Our target is a Sel1 repeat family protein from Nitrospinaceae: MKETPTFEKAIEEAQSESPDIVKMLILLNQSVAEGDPRAAYTLGSWYLQGQNVDKDVEKAIPLLNQAAEDGVLEALFDLAVCYEQGVGMDQNPRLAFEHYLRAALGGDPEAVHEVGRCYFYGVGVPEDKALAEIWLEHTEGDDMEEGPGDGKEG

We began with this 63-residue minibinder: MTEEEREEAKRRFGELLEEAKELGIPGLTPAVIDIMFEFKDSPIMQLLAIAFLERAIKEKKKK

Here is the predicted structure of the unmutated complex.
């Protein structure tokens, strides 16, 4: 991963009392061009959610892919949700599962839970609650409730 | 995780993955197997993957 000072300048502006959105965008785009995957993820996430910019999924997906190729686990996770819900692409539960699995094996604990959910309900893989248990037990830290959440809002 | 534990986990993971591939487990599609091979040298999640593979093989052999 190539980290550059330009990204940190964009974050400093975002954390100021009166952030200049135009300046933040200039810095983030420059940081993306410099190859900083944190900037690609940040800007991709903003376009995906409509944060600080108008929502633009067509711009979001390439930035998220760029970040994911450079190992940003959150980008893998966000792309998995996009594949599962058909955001910016045709719905594809198999690719959603595969992106969740890559994020999970990379160490993203939320993705570990999502892999378990996929096995539990048969999302992108054949349903298998015995296999789901291995993944869900790793993420359990609370009550003895069974079954993962429905995943309505992510 | 110690270096010895990491090397043993890597060896065990590889053995289990080869066995699972030969058995043809439905929840371990060729794509899933390929993704797990990408991470065979990553000790952080190997223990989780080992537990998963051991369970999958055990369930397959019960039939």
């Amino acid at each position: 991963m190539k980290e550059t000072p330009t990204f940190e300048k964009a974050i400093e502006e975002a954390q100021s009392e009166s952030p200049d959105i135009v300046k933040m965008l200039i810095l983030l785009n420059q940081s993306v061009a410099e190859g900083d995957p944190r900037a690609a993820y940040t800007l991709g996430s903003w376009y995906l959610q409509g944060q600080n910019v108008d929502k633009d999924v067509e711009k979001a997906i390439p930035l998220l892919n760029q970040a994911a190729e450079d190992g940003v686990l959150e980008a893998l996770f966000d792309l998995a949700v996009c594949y599962e819900q058909g955001v910016g692409m045709d719905q594809n539960p198999r690719l959603a599962f595969e992106h969740y699995l890559r994020a999970a094996l990379g160490g993203d604990p939320e993705a570990v839970h999502e892999v378990g959910r996929c096995y539990f309900y048969g999302v992108g893989v054949p349903e298998d609650k015995a296999l789901a248990e291995i993944w869900l037990e790793h993420t359990e830290g609370d009550d003895m409730e069974e079954g993962p959440g429905d995943g309505k809002e992510g | 995780m110690t270096e010895e534990e990491r090397e043993e986990a890597k060896r065990r993971f590889g053995e289990l993955l080869e066995e699972a591939k030969e058995l043809g487990i439905p929840g371990l599609t060729p794509a899933v197997i390929d993704i797990m091979f990408e991470f065979k040298d990553s000790p952080i999640m190997q223990l989780l993957a080992i537990a998963f593979l051991e369970r999958a093989i055990k369930e397959k052999k019960k039939k």

All the structures were generated by a model, and the effects on binding were predicted from them rather than measured.

The first trial made two swaps in the binder, I35F and F52V. Ile35, in helix 2, lay against the target's Glu98, Leu101 and Arg102, while Phe52, in helix 3, met its Tyr119, Leu131 and Trp135. The pair was predicted to impair binding severely, and no reliable pose emerged. Crowding at one site or a cavity at the other could have been responsible. The starting design remained the template, our name for the best design so far.

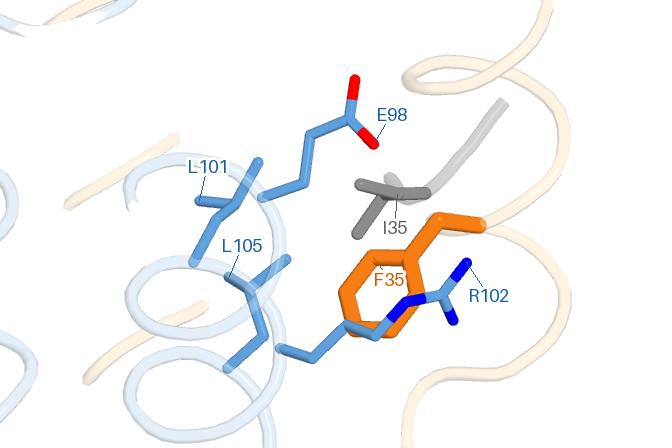
I35F is overlaid on the earlier pose near Glu98, Leu101 and Arg102, with the old side chain gray, the new one orange and target residues blue. Here and below, any dashes link polar atoms that lie close in one sampled model; the description keeps to bonds found in a majority of the models.

Trial 2 tried I35A alone, shortening the side chain that touched the target's Glu98, Leu101 and Arg102. The calculation strongly disfavored it. The binder shifted, bringing Ala35 against the target's Leu105 and losing a hydrogen bond to Tyr119 and a salt bridge to Arg102. Isoleucine's bulk probably helped hold the helix in register.

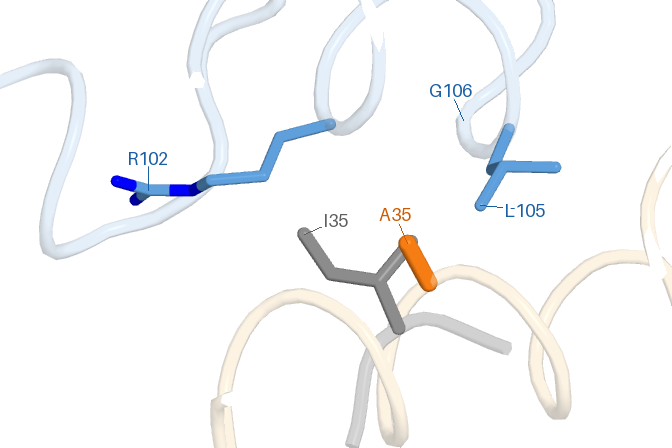
I35A appears beside target Arg102, Leu105 and Gly106, with the old binder superimposed on the new pose.

In trial 3, F52Y added a hydroxyl to the ring nestled among the target's Tyr119, Leu131 and Trp135. This was predicted to impair binding. Tyr52 kept the first two partners but lost Trp135, suggesting that a polar tip sat poorly on this hydrophobic patch.

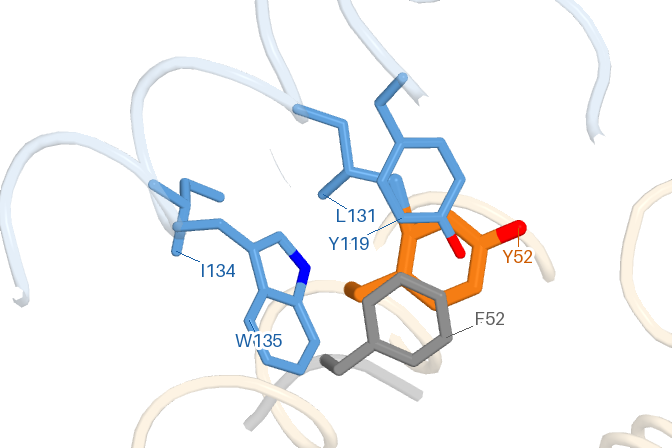
F52Y is shown among target Tyr119, Leu131, Ile134 and Trp135.

Trial 4 paired M36A with F39R in helix 2. Met36 only grazed the target's Leu105, whereas Phe39 covered its Arg102, Leu105 and Gly106. Predicted binding was greatly impaired, and the binder could not be placed with confidence. Putting a positive charge beside Arg102 was a plausible cause, though neither swap was tested alone.

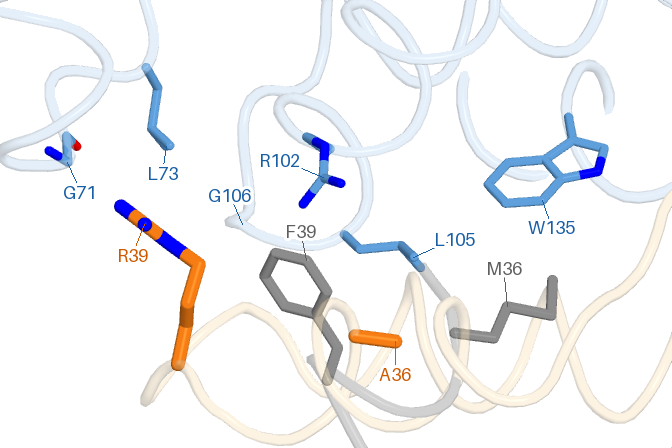
F39R and M36A are overlaid on the earlier pose near target Arg102, Leu105 and Gly106.

Next came P26Y and R55A, in trial 5. The binder's loop residue Pro26 brushed the target's Pro126. Arg55, in helix 3, formed a salt bridge with the target's Glu133 and leaned on its Ile134. This variant was heavily disfavored by the calculation and had no dependable pose. Losing arginine's charge and reach may have mattered, as may losing proline's rigidity.

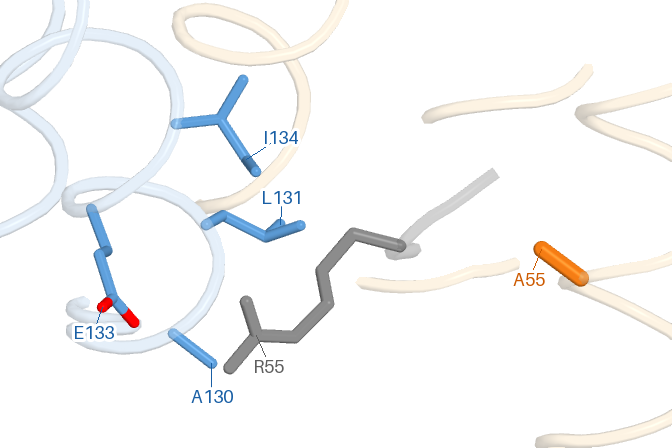
R55A is overlaid on the earlier pose beside target Ala130, Glu133 and Ile134.

Trial 6, A31I, enlarged a small helix 2 residue that rested on the target's Glu98. That single swap was predicted to impair binding sharply. No convincing pose was found, perhaps because a branched side chain needed more room than this spot offered.

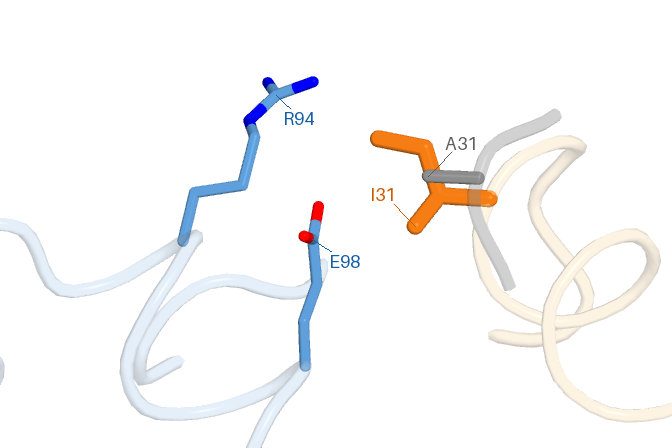
A31I is shown with target Arg94 and Glu98.

Trial 7 combined G27Q and F37K. Gly27, in a binder loop, hydrogen-bonded through its backbone to the target's Tyr119, and Phe37, in helix 2, had no lasting contact with the target. The calculation disfavored the pair by a wide margin. With no trustworthy pose, the contacts could not tell us which swap was responsible.

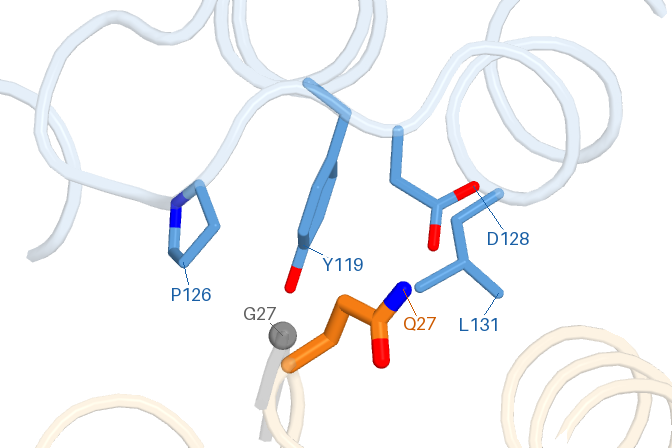
G27Q is overlaid on the earlier pose near target Tyr119, Pro126, Asp128 and Leu131.

Trial 8 brought together A31E, M45Q and A56I. The binder's Ala31 touched the target's Glu98, its loop residue Met45 lay on Leu105, and its Ala56, in helix 3, just reached Leu131. Together the swaps were predicted to impair binding greatly. Gln45 and Ile56 rested on those same leucines. Glu31 gained a salt bridge to the target's Arg94 but sat close to Glu98, so repulsion between the acids may have contributed.

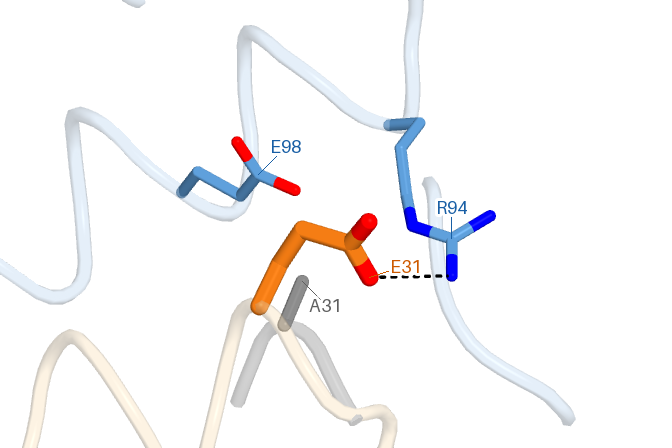
A31E appears alongside target Arg94 and Glu98.

What about M45W, in trial 9? It replaced the flexible methionine on the target's Leu105 with a broad aromatic ring. The calculation favored it, and this variant became the template. Trp45 still lay against Leu105. It may have covered that nonpolar surface more fully, but no new partner for the ring explained the gain.

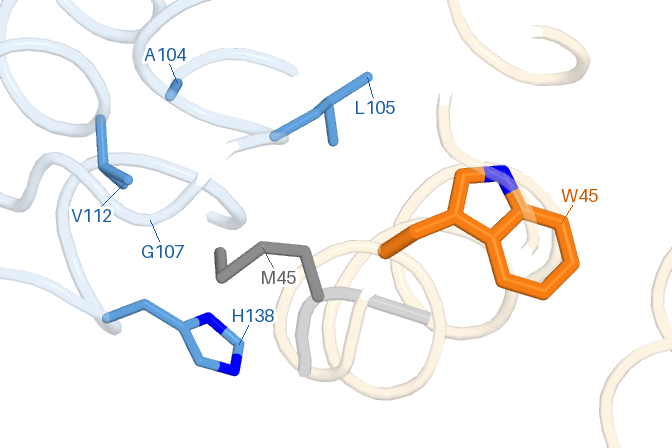
M45W is shown with target Ala104, Leu105, Val112 and His138.

Trial 10 made A51I in helix 3, where alanine lightly touched the target's Ile134. It was predicted to impair binding substantially. Ile51 only skimmed Ile134 and His138, while the binder's Arg55 left the target's Ala130 and moved its salt bridge from Glu133 to Glu137. Although Phe52 gained contact with Ile134, the added bulk seemed to disturb its neighbors for little return.

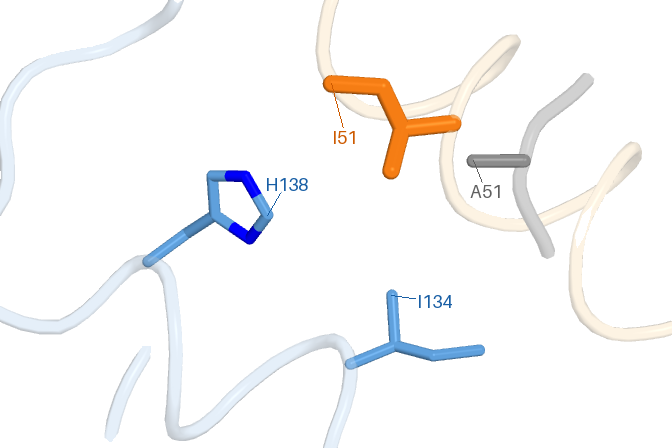
A51I appears beside target Ile134 and His138.

Trial 11 introduced T29S and A49L, along with the reversal W45M. Trp45 had rested on the target's Leu105, while neither Thr29, in a loop, nor Ala49, in helix 3, made steady contact. The combination was predicted to improve binding, and all three swaps entered the template. Ser29 stayed clear of the target and Met45 kept Leu105, but Leu49 now spanned the target's Leu105 and Trp135. Elsewhere, the binder's Phe52 picked up Ile134, and its Ser42 lost a hydrogen bond to the Leu105 backbone. Leucine filling a hydrophobic gap was an attractive explanation, though no variant isolated it.

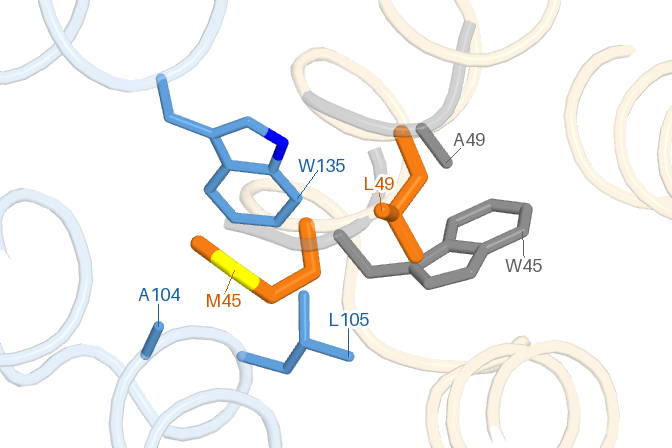
W45M and A49L are shown with target Ala104, Leu105 and Trp135.

In trial 12, G27W put the largest side chain on the glycine whose backbone bonded to the target's Tyr119. The calculation strongly disfavored this swap and gave no reliable pose. The rigid ring may have been too large for the space beside the loop.

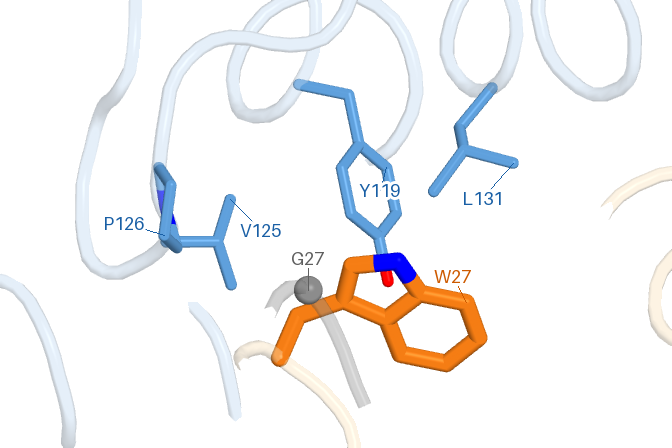
G27W is overlaid on the earlier pose near target Tyr119, Val125, Pro126 and Leu131.

Trial 13 combined G27P, M45Q and L49A, at positions that supplied the hydrogen bond to the target's Tyr119 and nonpolar contacts with its Leu105 and Trp135. Predicted binding was severely impaired, and the binder's placement became uncertain. Proline restricts the backbone and lacks an amide hydrogen, while the other swaps reduced hydrophobic surface, so any of them could have contributed.

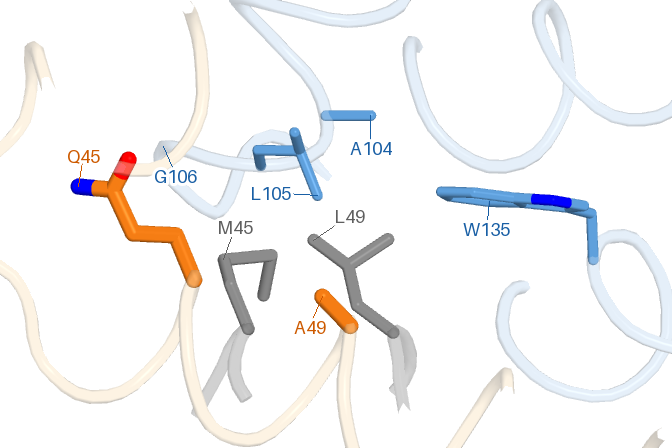
M45Q and L49A appear with target Ala104, Leu105, Gly106 and Trp135.

Trial 14 tested A56N, at the alanine that grazed the target's Leu131. It was heavily disfavored by the calculation. Yet Asn56 settled against Leu131, and the binder's Met45 gained the target's Val112, so contacts alone did not explain the result. Perhaps pressing a polar amide onto leucine cost it favorable bonds to water.

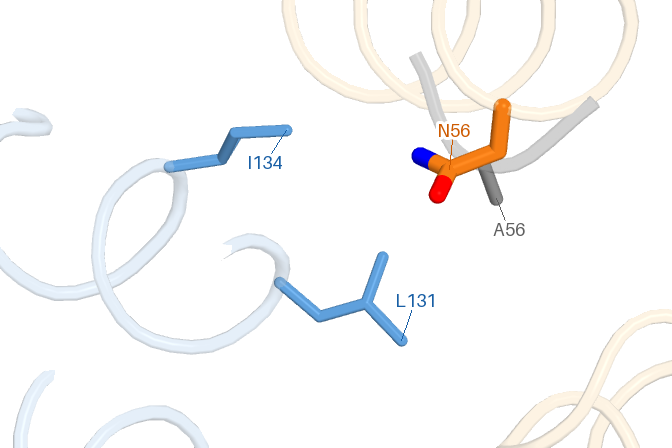
A56N is shown beside target Leu131 and Ile134.

Trial 15 placed two positive charges in helix 3, with L49K and A56R. Leu49 had lain across the target's Leu105 and Trp135, and Ala56 at the edge of its Leu131. These swaps were predicted to impair binding drastically, leaving no credible pose. Both charges would have faced nonpolar surface, where burying them was probably costly.

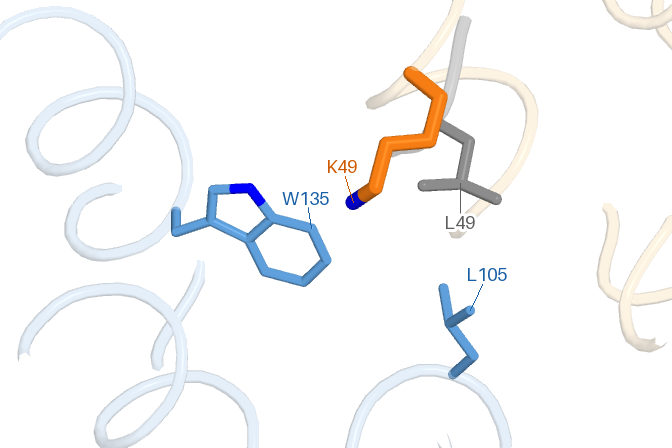
L49K appears with target Leu105 and Trp135.

For trial 16, the swaps were I35L, E38L and M45Q. The binder's Ile35 sat against the target's Glu98, Leu101 and Arg102, its Glu38 formed a salt bridge with Arg102, and its Met45 touched Leu105. The calculation strongly disfavored the set and could not settle on a pose. Leucine could not preserve the salt bridge, but the altered branching at 35 or polarity at 45 might also have mattered.

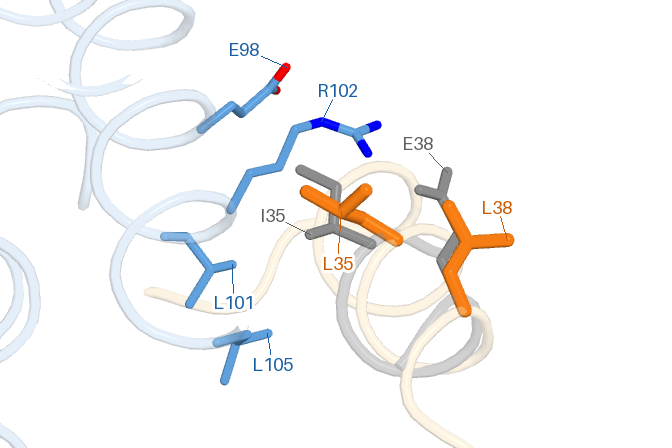
I35L and E38L are overlaid on the earlier pose near target Glu98, Leu101 and Arg102.

Trial 17 made A31P, I35M and L49N. Ala31 now only brushed the target's Glu98, Ile35 met its Glu98, Leu101 and Arg102, and Leu49 its Leu105 and Trp135. A large impairment of binding was predicted, with no dependable pose. Proline could have distorted helix 2, methionine could have fitted less snugly, or asparagine could have left the hydrophobic patch poorly covered.

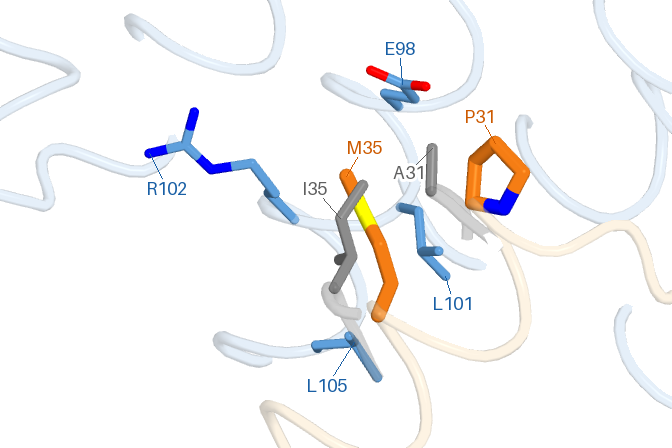
I35M and A31P are shown with target Glu98, Leu101, Arg102 and Leu105.

Trial 18 paired E7K with G27Q. Glu7, in helix 1, had no steady contact with the target, and Gly27 made its backbone hydrogen bond to the target's Tyr119. The calculation favored this pair, and both swaps joined the template. Lys7 made no lasting contact. Gln27 kept the backbone bond, nestled against the target's Tyr119, Asp128 and Leu131, and added a hydrogen bond to Asp128. Meanwhile, the binder's Met45 gained Val112 and its Phe52 lost Ile134. Glutamine's new contacts were a likely reason, although Lys7 may have helped through overall charge. Recall that G27Q also appeared in trial 7. The contrast cast suspicion on F37K, but the templates differed too.

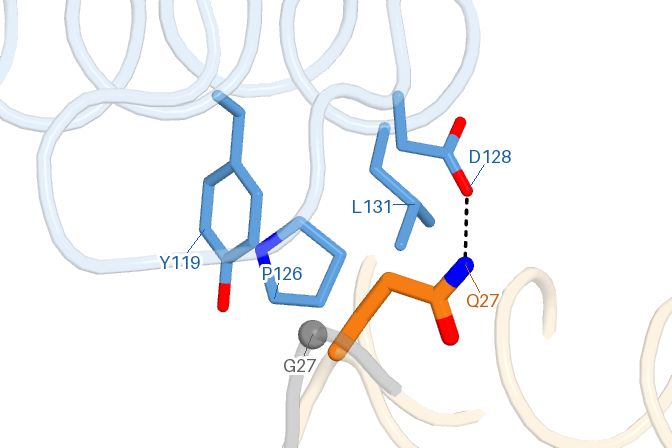
G27Q appears among target Tyr119, Pro126, Asp128 and Leu131.

That gave us the best design overall, carrying E7K, G27Q, T29S and A49L, which together were predicted to improve binding greatly over the start: MTEEERKEAKRRFGELLEEAKELGIPQLSPAVIDIMFEFKDSPIMQLLLIAFLERAIKEKKKK

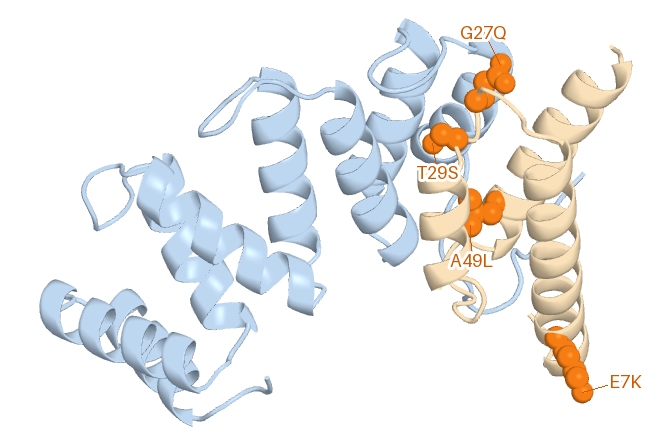
The final complex shows the target in pale blue and the binder in pale orange, with side chains that differ from the start as orange spheres.

So what did this target want from a binder? The predictions favored a closely fitted hydrophobic face. On helix 2, that meant Val32, Ile35 and Phe39 along the target's Phe97, Leu101 and Leu105. On helix 3, it meant Leu48, Leu49 and Phe52 around the target's Trp135, with phenylalanine preferred to tyrosine at 52. Between those helices, position 45 suited methionine or tryptophan. The favored polar contacts had specific partners: the binder's Glu38 with the target's Arg102, and its Gln27 with Tyr119 and Asp128. Arg55 also stayed, finally lying along the target's Leu131 and Ile134.

The predictions disfavored shrinking Ile35, putting tryptophan at 27, and the larger residues tried in place of the binder's alanines at 31, 51 and 56. They also disfavored variants with charged or polar side chains at 39, 45 or 49, though those swaps always came with others.